Biochemist: This site mixes prolines and hydrophobic side chains with acidic and polar groups, largely on loops. How does an antibody cover the greasy parts while satisfying the polar ones? The target is the autoproteolytic subunit of translesion error-prone DNA polymerase V from a Chitinophagaceae bacterium.

Target sequence: MNTPLPDFQSIGSVSAGFPSPAADYAEEDIDLKKYLQPNPTSIYLARVKGDSMVNAHIPNDSIVVIDKSIKAKNNSIVVATLNGERLIKTYVQTHAGTFLEPSNPSYVPIRIDEDTDFSIWGVVTHVIVKLQQ

Starting antibody Fv: VH: DVQLQESGPSLVKPSQTLSLTCSVTGDSITKGYWSWIRKFPGNRLEYMGYVYLKGLRLYNPSLKSRISITRDTSKNQYYLDLNSVTTEDTATYYCANMPKNYWGQGTLVTVSA VL: DIVLTQSPATLSVTPGNSVSLSCRASQSVRMWLHWYQQKSHESPRLLIKAAVILASGIPSRFSGSGSGTDFTLSINSVETEDFGMYFCQQLFGSSHTFGGGTKLEIK

Backbone model:
């Protein structure tokens, strides 16, 4: 017999800067499930392997939340399939072409053309990073 | 330490295919961008292309009809084939993983009759 | 194809002085421009990644700036070992083209 996990406990808001008394009229509880999964049938999690997106705040071993129902647009961070390989990159569309762009200078932008077996698997909406403290 | 070494002929006749091998030790060619670059007399550099992942390649458009870059992961080697060479293809050829700053020593290939 | 124009073609400098080398792209390459040094009879050496990031092992007297179409490599207090060819390379176009180079000569 399994018992449901308890809900997350919220403490409301914490200040990271100057307090704003006029802005403190209403605080919402943090509902992590609703925040991360507004449409649960289209939401997936993946663990990131590698550091090609580290400058977009997506480090190695982070968890990304992926929504397959969202259509990617310019500057979306996507999980894509490229010649059978699954990659996480920024989707960049310009008049000069379409690219998968890393957020790390030790990597190279990848141009997508007609010879490339490319598909967008889903759009990354959130990153979860364990800060070890 | 990572080492790249070019090997192949130093003299090729016009209309033949120039074929070079890059042998890589100390790192796997299954990851990263493995490139060929050449330096002409007069200090002009030309990027020829790379191989990346399964079947993903970038070729310099000026060479696209003549160039092929392939790899053999079991030997940890990658290759340059340049068809129908002319004397204008005389250059020093380098293999490189440029983002990681890995370079071969370069090999001079002369195309002459 | 994206054309990179480097200027000047040759730059003579007394050791200890500072210099700036220019690279201009025919269309935007965003941040995807690298700088290389090549001395006689050596392989190229990466100096600057993504316009501004100093590559590992490169002395701090080297720095890069710019984005889009206009890029600068700066060498603060040039040393005698700094002479040679300097190339920019863009990684955004249909090929990863190089500029024509700047020759740095010690005067």
């Amino acid at each position: 017999m399994n018992t449901p996990l308890p809900d997350f406990q919220s403490i409301g808001s914490v200040s990271a800067g100057f307090p704003s008394p006029a802005a403190d009229y209403a605080e919402e509880d943090i509902d992590l499930k609703k925040y991360l999964q507004p449409n649960p049938t289209s939401i997936y999690l993946a663990r990131v392997k590698g550091d090609s997106m580290v400058n977009a705040h997506i480090p190695n071993d982070s968890i990304v939340v992926i929504d397959k129902s969202i259509k990617a647009k310019n500057n979306s961070i996507v999980v894509a399939t490229l010649n059978g390989e699954r990659l996480i990159k920024t989707y960049v569309q310009t008049h000069a072409g379409t690219f998968l762009e890393p957020s790390n200078p030790s990597y190279v932008p990848i141009r997508i053309d007609e010879d490339t077996d490319f598909s967008i698997w889903g759009v990354v909406t959130h990153v979860i990073v364990k800060l070890q403290q | 330490d990572v080492q790249l070494q070019e090997s192949g002929p130093s003299l090729v006749k016009p209309s033949q295919t120039l074929s070079l091998t890059c042998s890589v030790t100390g790192d796997s060619i299954t990851k990263g961008y493995w490139s060929w670059i050449r330096k002409f007399p007069g200090n002009r550099l030309e990027y020829m292309g790379y191989v990346y992942l399964k079947g993903l390649r970038l070729y310099n458009p000026s060479l696209k009809s003549r160039i092929s870059i392939t790899r053999d992961t079991s030997k940890n080697q990658y290759y340059l084939d340049l068809n129908s060479v002319t004397t204008e293809d005389t250059a020093t050829y380098y293999c490189a993983n440029m983002p990681k700053n890995y370079w071969g020593q370069g090999t001079l290939v002369t195309v002459s009759a | 194809d994206i054309v990179l124009t480097q200027s000047p073609a040759t730059l003579s400098v007394t050791p200890g002085n500072s210099v700036s080398l220019s690279c201009r792209a025919s269309q935007s390459v965003r941040m995807w421009l690298h700088w290389y040094q090549q001395k006689s009879h050596e392989s190229p050496r990466l100096l600057i990644k993504a316009a501004v990031i100093l590559a590992s092992g490169i002395p701090s007297r080297f720095s890069g700036s710019g984005s889009g179409t206009d890029f600068t490599l700066s060498i603060n207090s040039v040393e005698t070992e700094d002479f040679g060819m300097y190339f920019c390379q863009q990684l955004f176009g249909s090929s990863h083209t190089f500029g024509g180079g700047t020759k740095l000569e010690i005067k």

Structural biologist: Every structure and binding outcome here is computed rather than measured. Numbering is sequential along each chain, and each trial is compared with the parent sequence, the best design so far.

Biochemist: What does H to I at position 34 of VL, in CDR-L1, do?

Structural biologist: The calculation has no real preference. The histidine only grazes target P105, and isoleucine makes no lasting contact, so there seems little to lose.

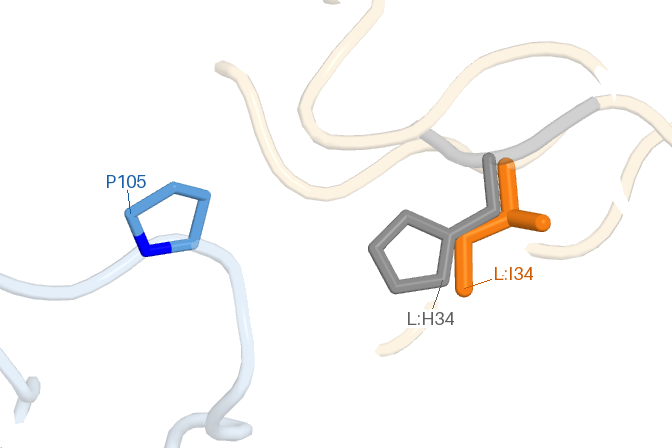
VL H to I at position 34 near target P105, with the old side chain gray, the new one orange and target residues blue. The close-ups each come from a single predicted structure, whose polar contacts are dashed; a bond that most other predictions lack is treated as absent in the text.

Biochemist: And R to K at position 30 of VL, in the same loop?

Structural biologist: That is predicted to bind more weakly. Both residues form a salt bridge with target E101, so the contacts alone don't explain it. Arginine's longer reach and flat guanidinium may fit better.

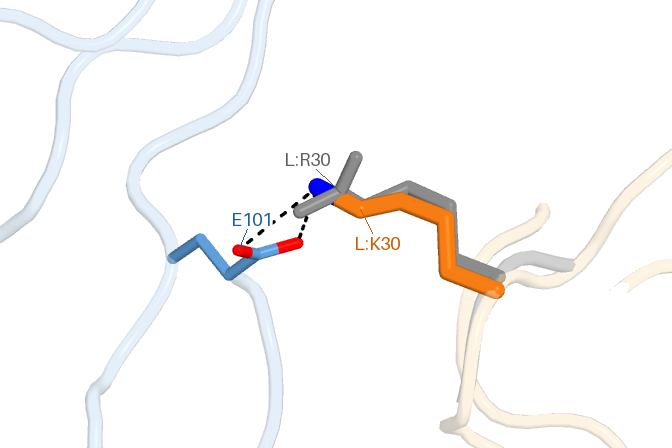
VL R to K at position 30, with target E101.

Biochemist: What about Y to F at position 50 of VH, in CDR-H2?

Structural biologist: Predicted binding is about the same. Tyrosine has no stable target contact and phenylalanine just brushes target V108, so the hydroxyl looks dispensable. Elsewhere, VL W32 gains target P105 while VH Y52 loses target I110.

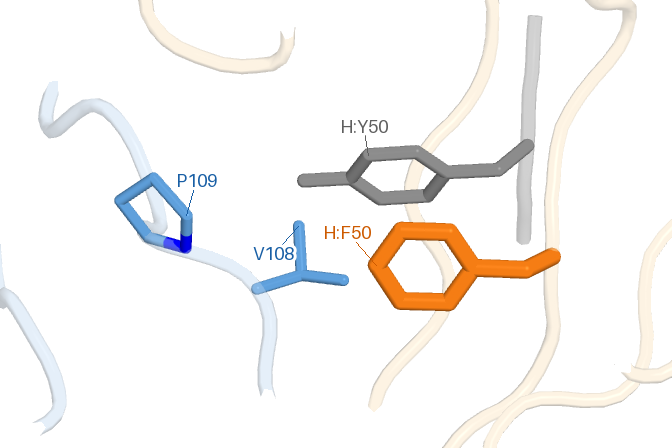
VH Y to F at position 50, with target V108 and P109.

Biochemist: How does P to W at position 99 of VH, in CDR-H3, fare?

Structural biologist: It is disfavored by the calculation. Proline rests against target S106, whereas tryptophan lies against target V108. That sounds like a good hydrophobic pairing, but the bulk, or the loss of proline's rigidity, may disturb this short loop.

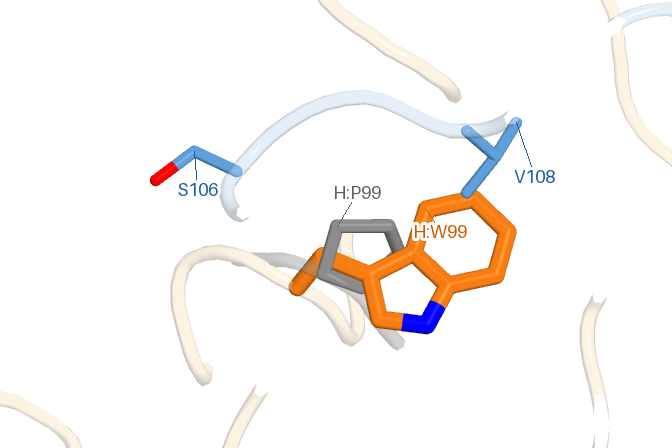
VH P to W at position 99, with target S106 and V108.

Biochemist: And K to N at position 54 of VH, in CDR-H2?

Structural biologist: The predicted stability hardly moves. Lysine makes a backbone hydrogen bond with target N83. Asparagine hydrogen-bonds to the N83 backbone and to target E85, and VL F92 picks up target T94. The added polar pairing may merely replace bonds to water.

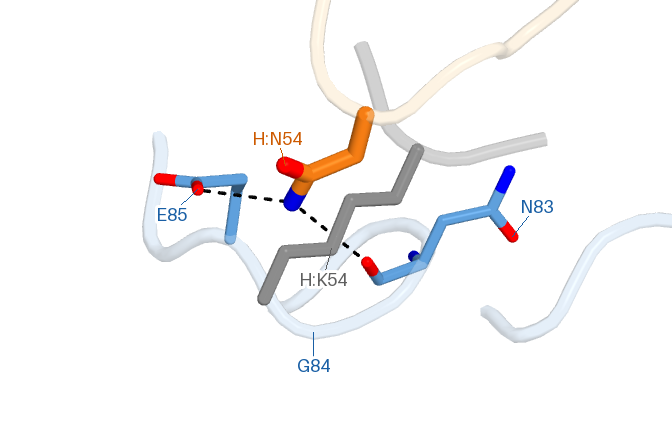
VH K to N at position 54, with target N83, G84 and E85.

Biochemist: What happens with I to T at position 53 of VL, in CDR-L2?

Structural biologist: This mutation is predicted to stabilize the complex, and it enters the parent sequence. Both side chains touch target P105, so the contacts give no clear reason. Threonine may cover enough of the proline while leaving less greasy surface exposed.

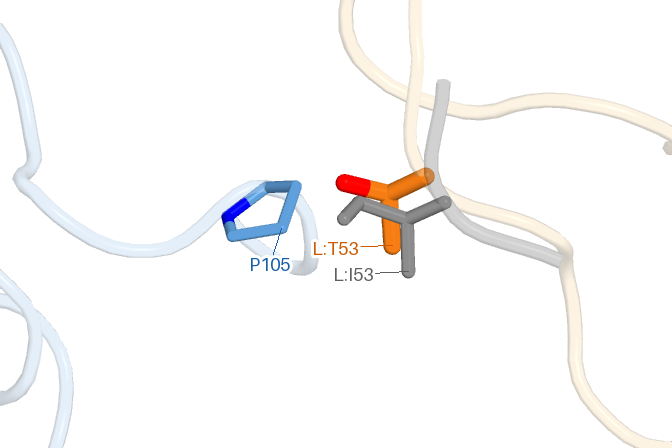
VL I to T at position 53, with target P105.

Biochemist: What about L to V at position 56 of VH, in CDR-H2?

Structural biologist: The calculation treats them about equally. Leucine spans target L82 and I110, while the shorter valine reaches only L82. The I110 contact apparently contributes little.

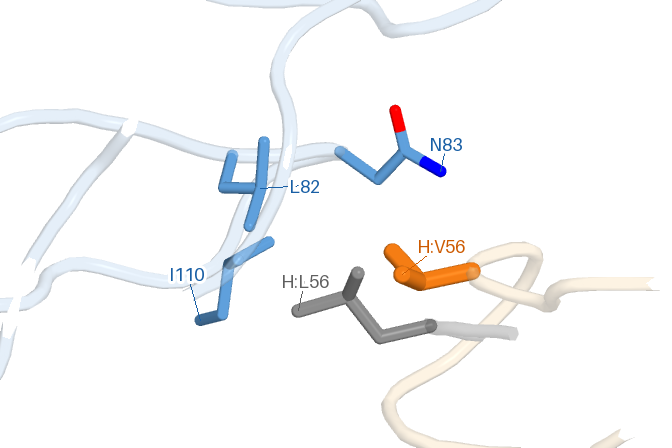
VH L to V at position 56, with target L82, N83 and I110.

Biochemist: And L to R at position 54 of VL, in CDR-L2?

Structural biologist: Predicted binding is essentially unchanged. Neither residue makes a sustained contact, so the new charge has no evident partner on the target.

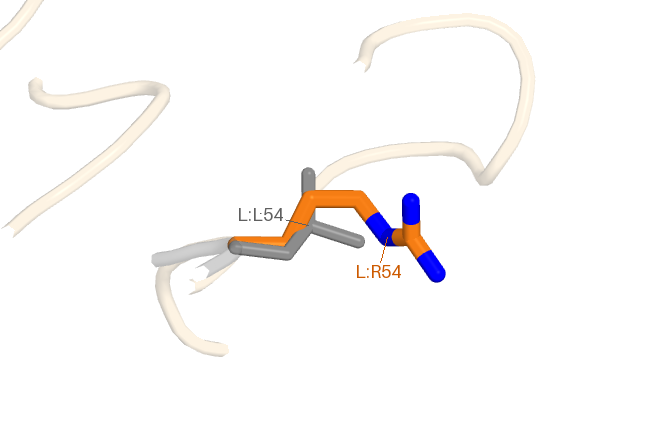
VL L to R at position 54, with no target residue close enough to draw.

Biochemist: How about W to L at position 32 of VL, in CDR-L1?

Structural biologist: That is predicted to destabilize the complex severely. Tryptophan hydrogen-bonds to target E101 and lies against E101, P102 and P109. The leucine variant cannot be placed reliably on the target, so its contacts are unknown. Presumably it misses both the indole NH and the broad ring face, which suits proline rings.

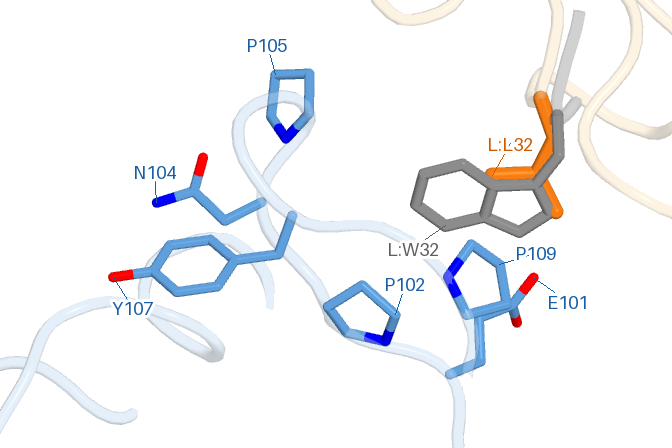
VL W to L at position 32, with target E101, P102, P105 and P109.

Biochemist: What does S to D at position 94 of VL, in CDR-L3, do?

Structural biologist: It is neutral in the calculation. Both residues merely skim target R111. Aspartate could pair with arginine, but no salt bridge appears in the model.

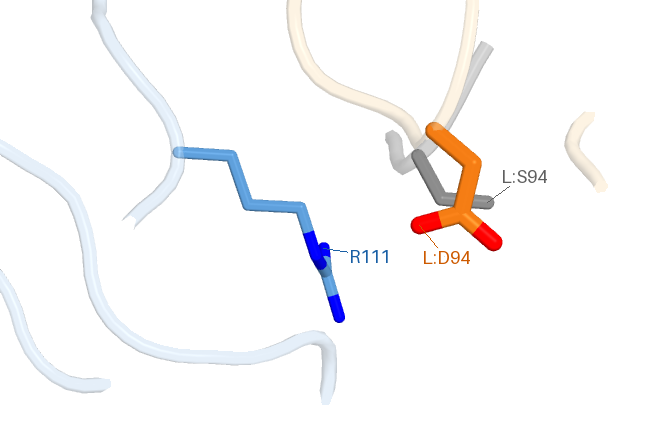
VL S to D at position 94, with target R111.

Biochemist: And R to V at position 30 of VL?

Structural biologist: The antibody is predicted to bind much more weakly. In the parent sequence, arginine leans on target V92 and pairs with target E101; short, uncharged valine holds neither. Taken with the lysine trial, this suggests that charge matters and that arginine's shape adds something more.

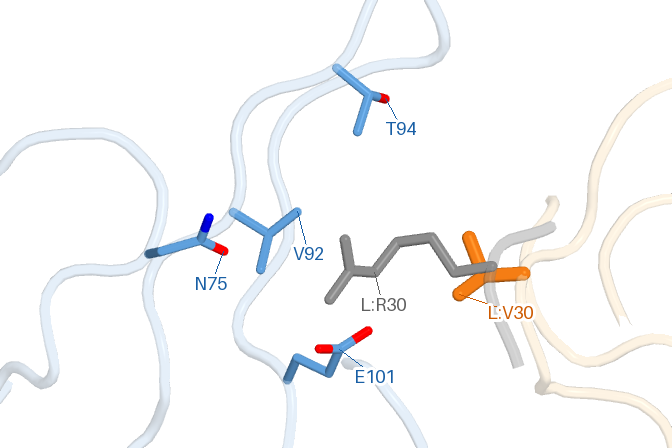
VL R to V at position 30, with target V92, T94 and E101.

Biochemist: What about T to L at position 53 of VL?

Structural biologist: The calculation disfavors it, so threonine stays. Leucine still meets target P105, and VL W32 gains that proline too, leaving the loss unexplained by contacts. Since threonine beats both isoleucine and leucine, a smaller, more polar residue seems to suit this spot.

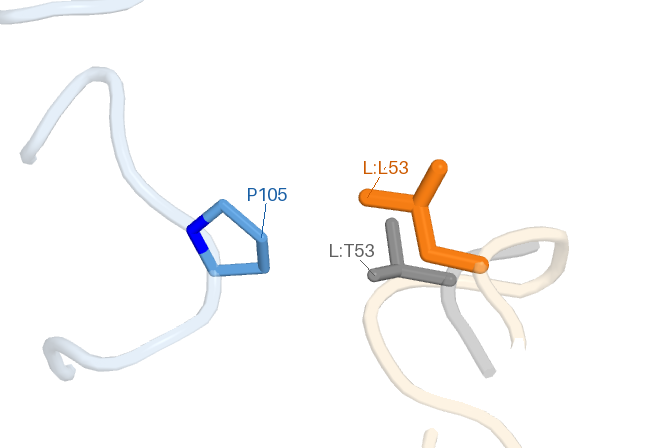
VL T to L at position 53, with target P105.

Biochemist: How does A to F at position 50 of VL, in CDR-L2, fare?

Structural biologist: It is strongly disfavored by the calculation. Both residues contact target P105, but VH L56 trades target I110 for N83. I infer that the ring crowds a space suited to a methyl group and shifts the binding pose.

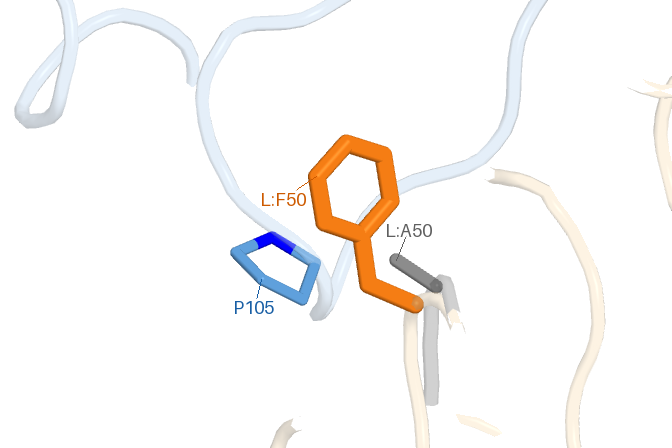
VL A to F at position 50, with target P105.

Biochemist: And A to Y at position 50 of VL?

Structural biologist: A large destabilization is predicted. Tyrosine touches target P105 as alanine does, but VL T53 loses that proline, while VL W32 gains target Y107. Both aromatics fare poorly, which points to bulk as the problem.

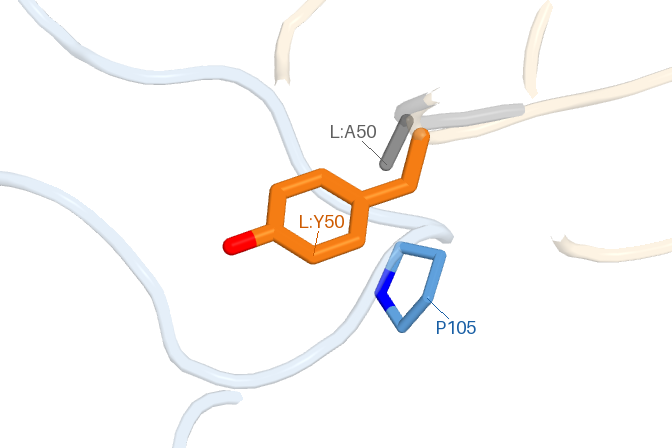
VL A to Y at position 50, with target P105.

Biochemist: What about L to F at position 56 of VH?

Structural biologist: Predicted binding stays level. Phenylalanine keeps target L82 and I110 and adds N83. With valine also neutral, this position seems tolerant of hydrophobic residues of different sizes.

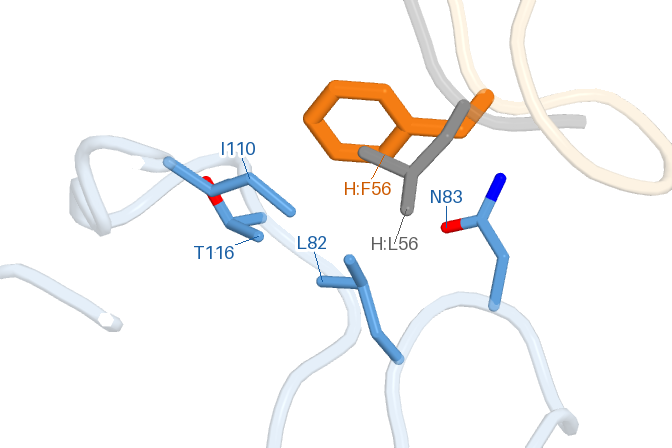
VH L to F at position 56, with target L82, N83 and I110.

Biochemist: And F to M at position 92 of VL, in CDR-L3?

Structural biologist: That is predicted to bind more tightly, so it joins the parent sequence. Phenylalanine sits against target F99; methionine keeps that contact and also reaches target P109. VL L91 gains P109 as well, and VL W32 gains target P105, though VH P99 loses target S106. The flexible side chain may let VL settle more closely around the prolines.

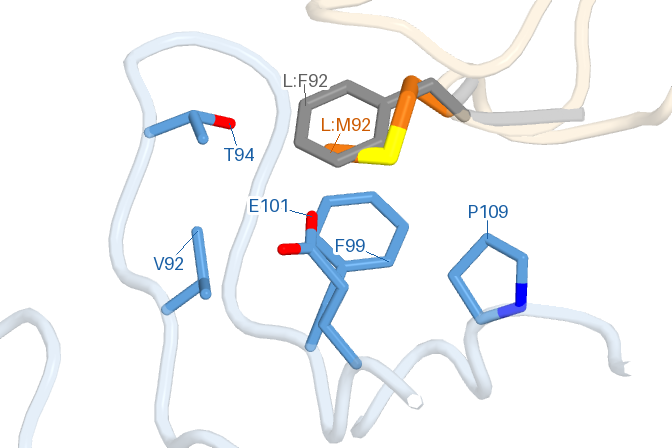
VL F to M at position 92, with target F99 and P109.

Biochemist: What does L to Y at position 53 of VH, in CDR-H2, do?

Structural biologist: The calculation shows no clear difference. Both residues lie against target E85. With tyrosine, VH K54 also touches E85 and forms a salt bridge with it, perhaps offset by the cost of shedding water.

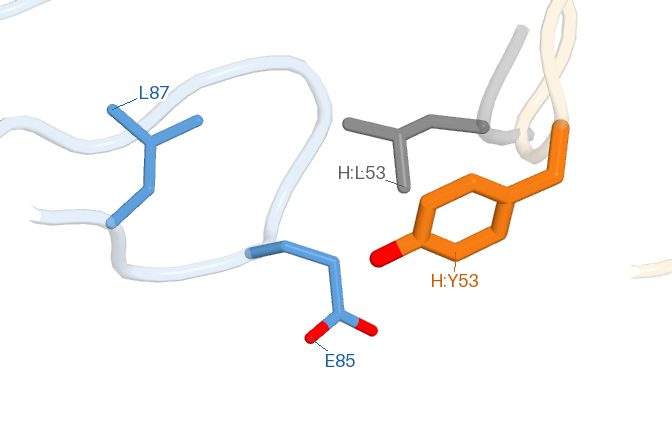
VH L to Y at position 53, with target E85 and L87.

Biochemist: Which design comes out best overall?

Structural biologist: The one carrying two VL mutations, I to T at position 53 and F to M at position 92. It is predicted to bind much more tightly than the starting antibody, and its interface is modelled with confidence.

Final sequence: VH: DVQLQESGPSLVKPSQTLSLTCSVTGDSITKGYWSWIRKFPGNRLEYMGYVYLKGLRLYNPSLKSRISITRDTSKNQYYLDLNSVTTEDTATYYCANMPKNYWGQGTLVTVSA VL: DIVLTQSPATLSVTPGNSVSLSCRASQSVRMWLHWYQQKSHESPRLLIKAAVTLASGIPSRFSGSGSGTDFTLSINSVETEDFGMYFCQQLMGSSHTFGGGTKLEIK

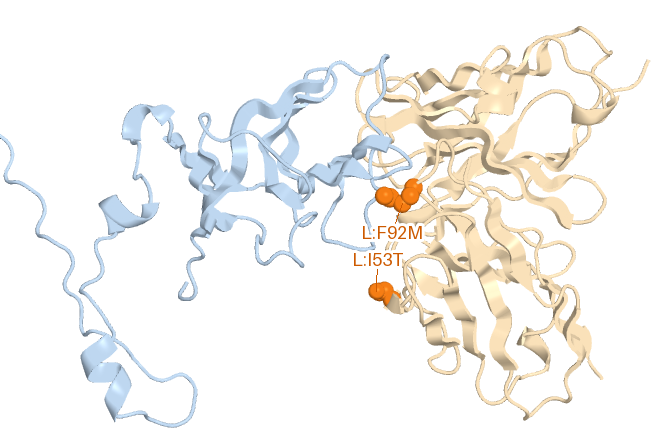
The whole final complex, with the target pale blue, the antibody pale orange and the side chains that differ from the start as orange spheres.

Biochemist: So what does this target want from a binder?

Structural biologist: The predictions favor an interface carried mainly by VL. Target E101 is best served by the long, positive VL R30 and the indole of VL W32, which also covers target P102, P105 and P109. Around P105, they favor small residues: alanine at VL 50 and threonine at VL 53. Flexible, hydrophobic methionine at VL 92 suits target F99 and P109.

Other modelled contacts are untested by mutation: VL K49 hydrogen-bonds to target S106, VL G93 makes a backbone hydrogen bond with target R111, and VL L91 and VH Y33 cover target V108.

The calculations argue against shortening VL R30, replacing VL W32 with leucine, aromatics at VL 50, larger aliphatic residues at VL 53 and tryptophan at VH 99. CDR-H2 tolerates every substitution tried, but its added contacts bring no predicted gain.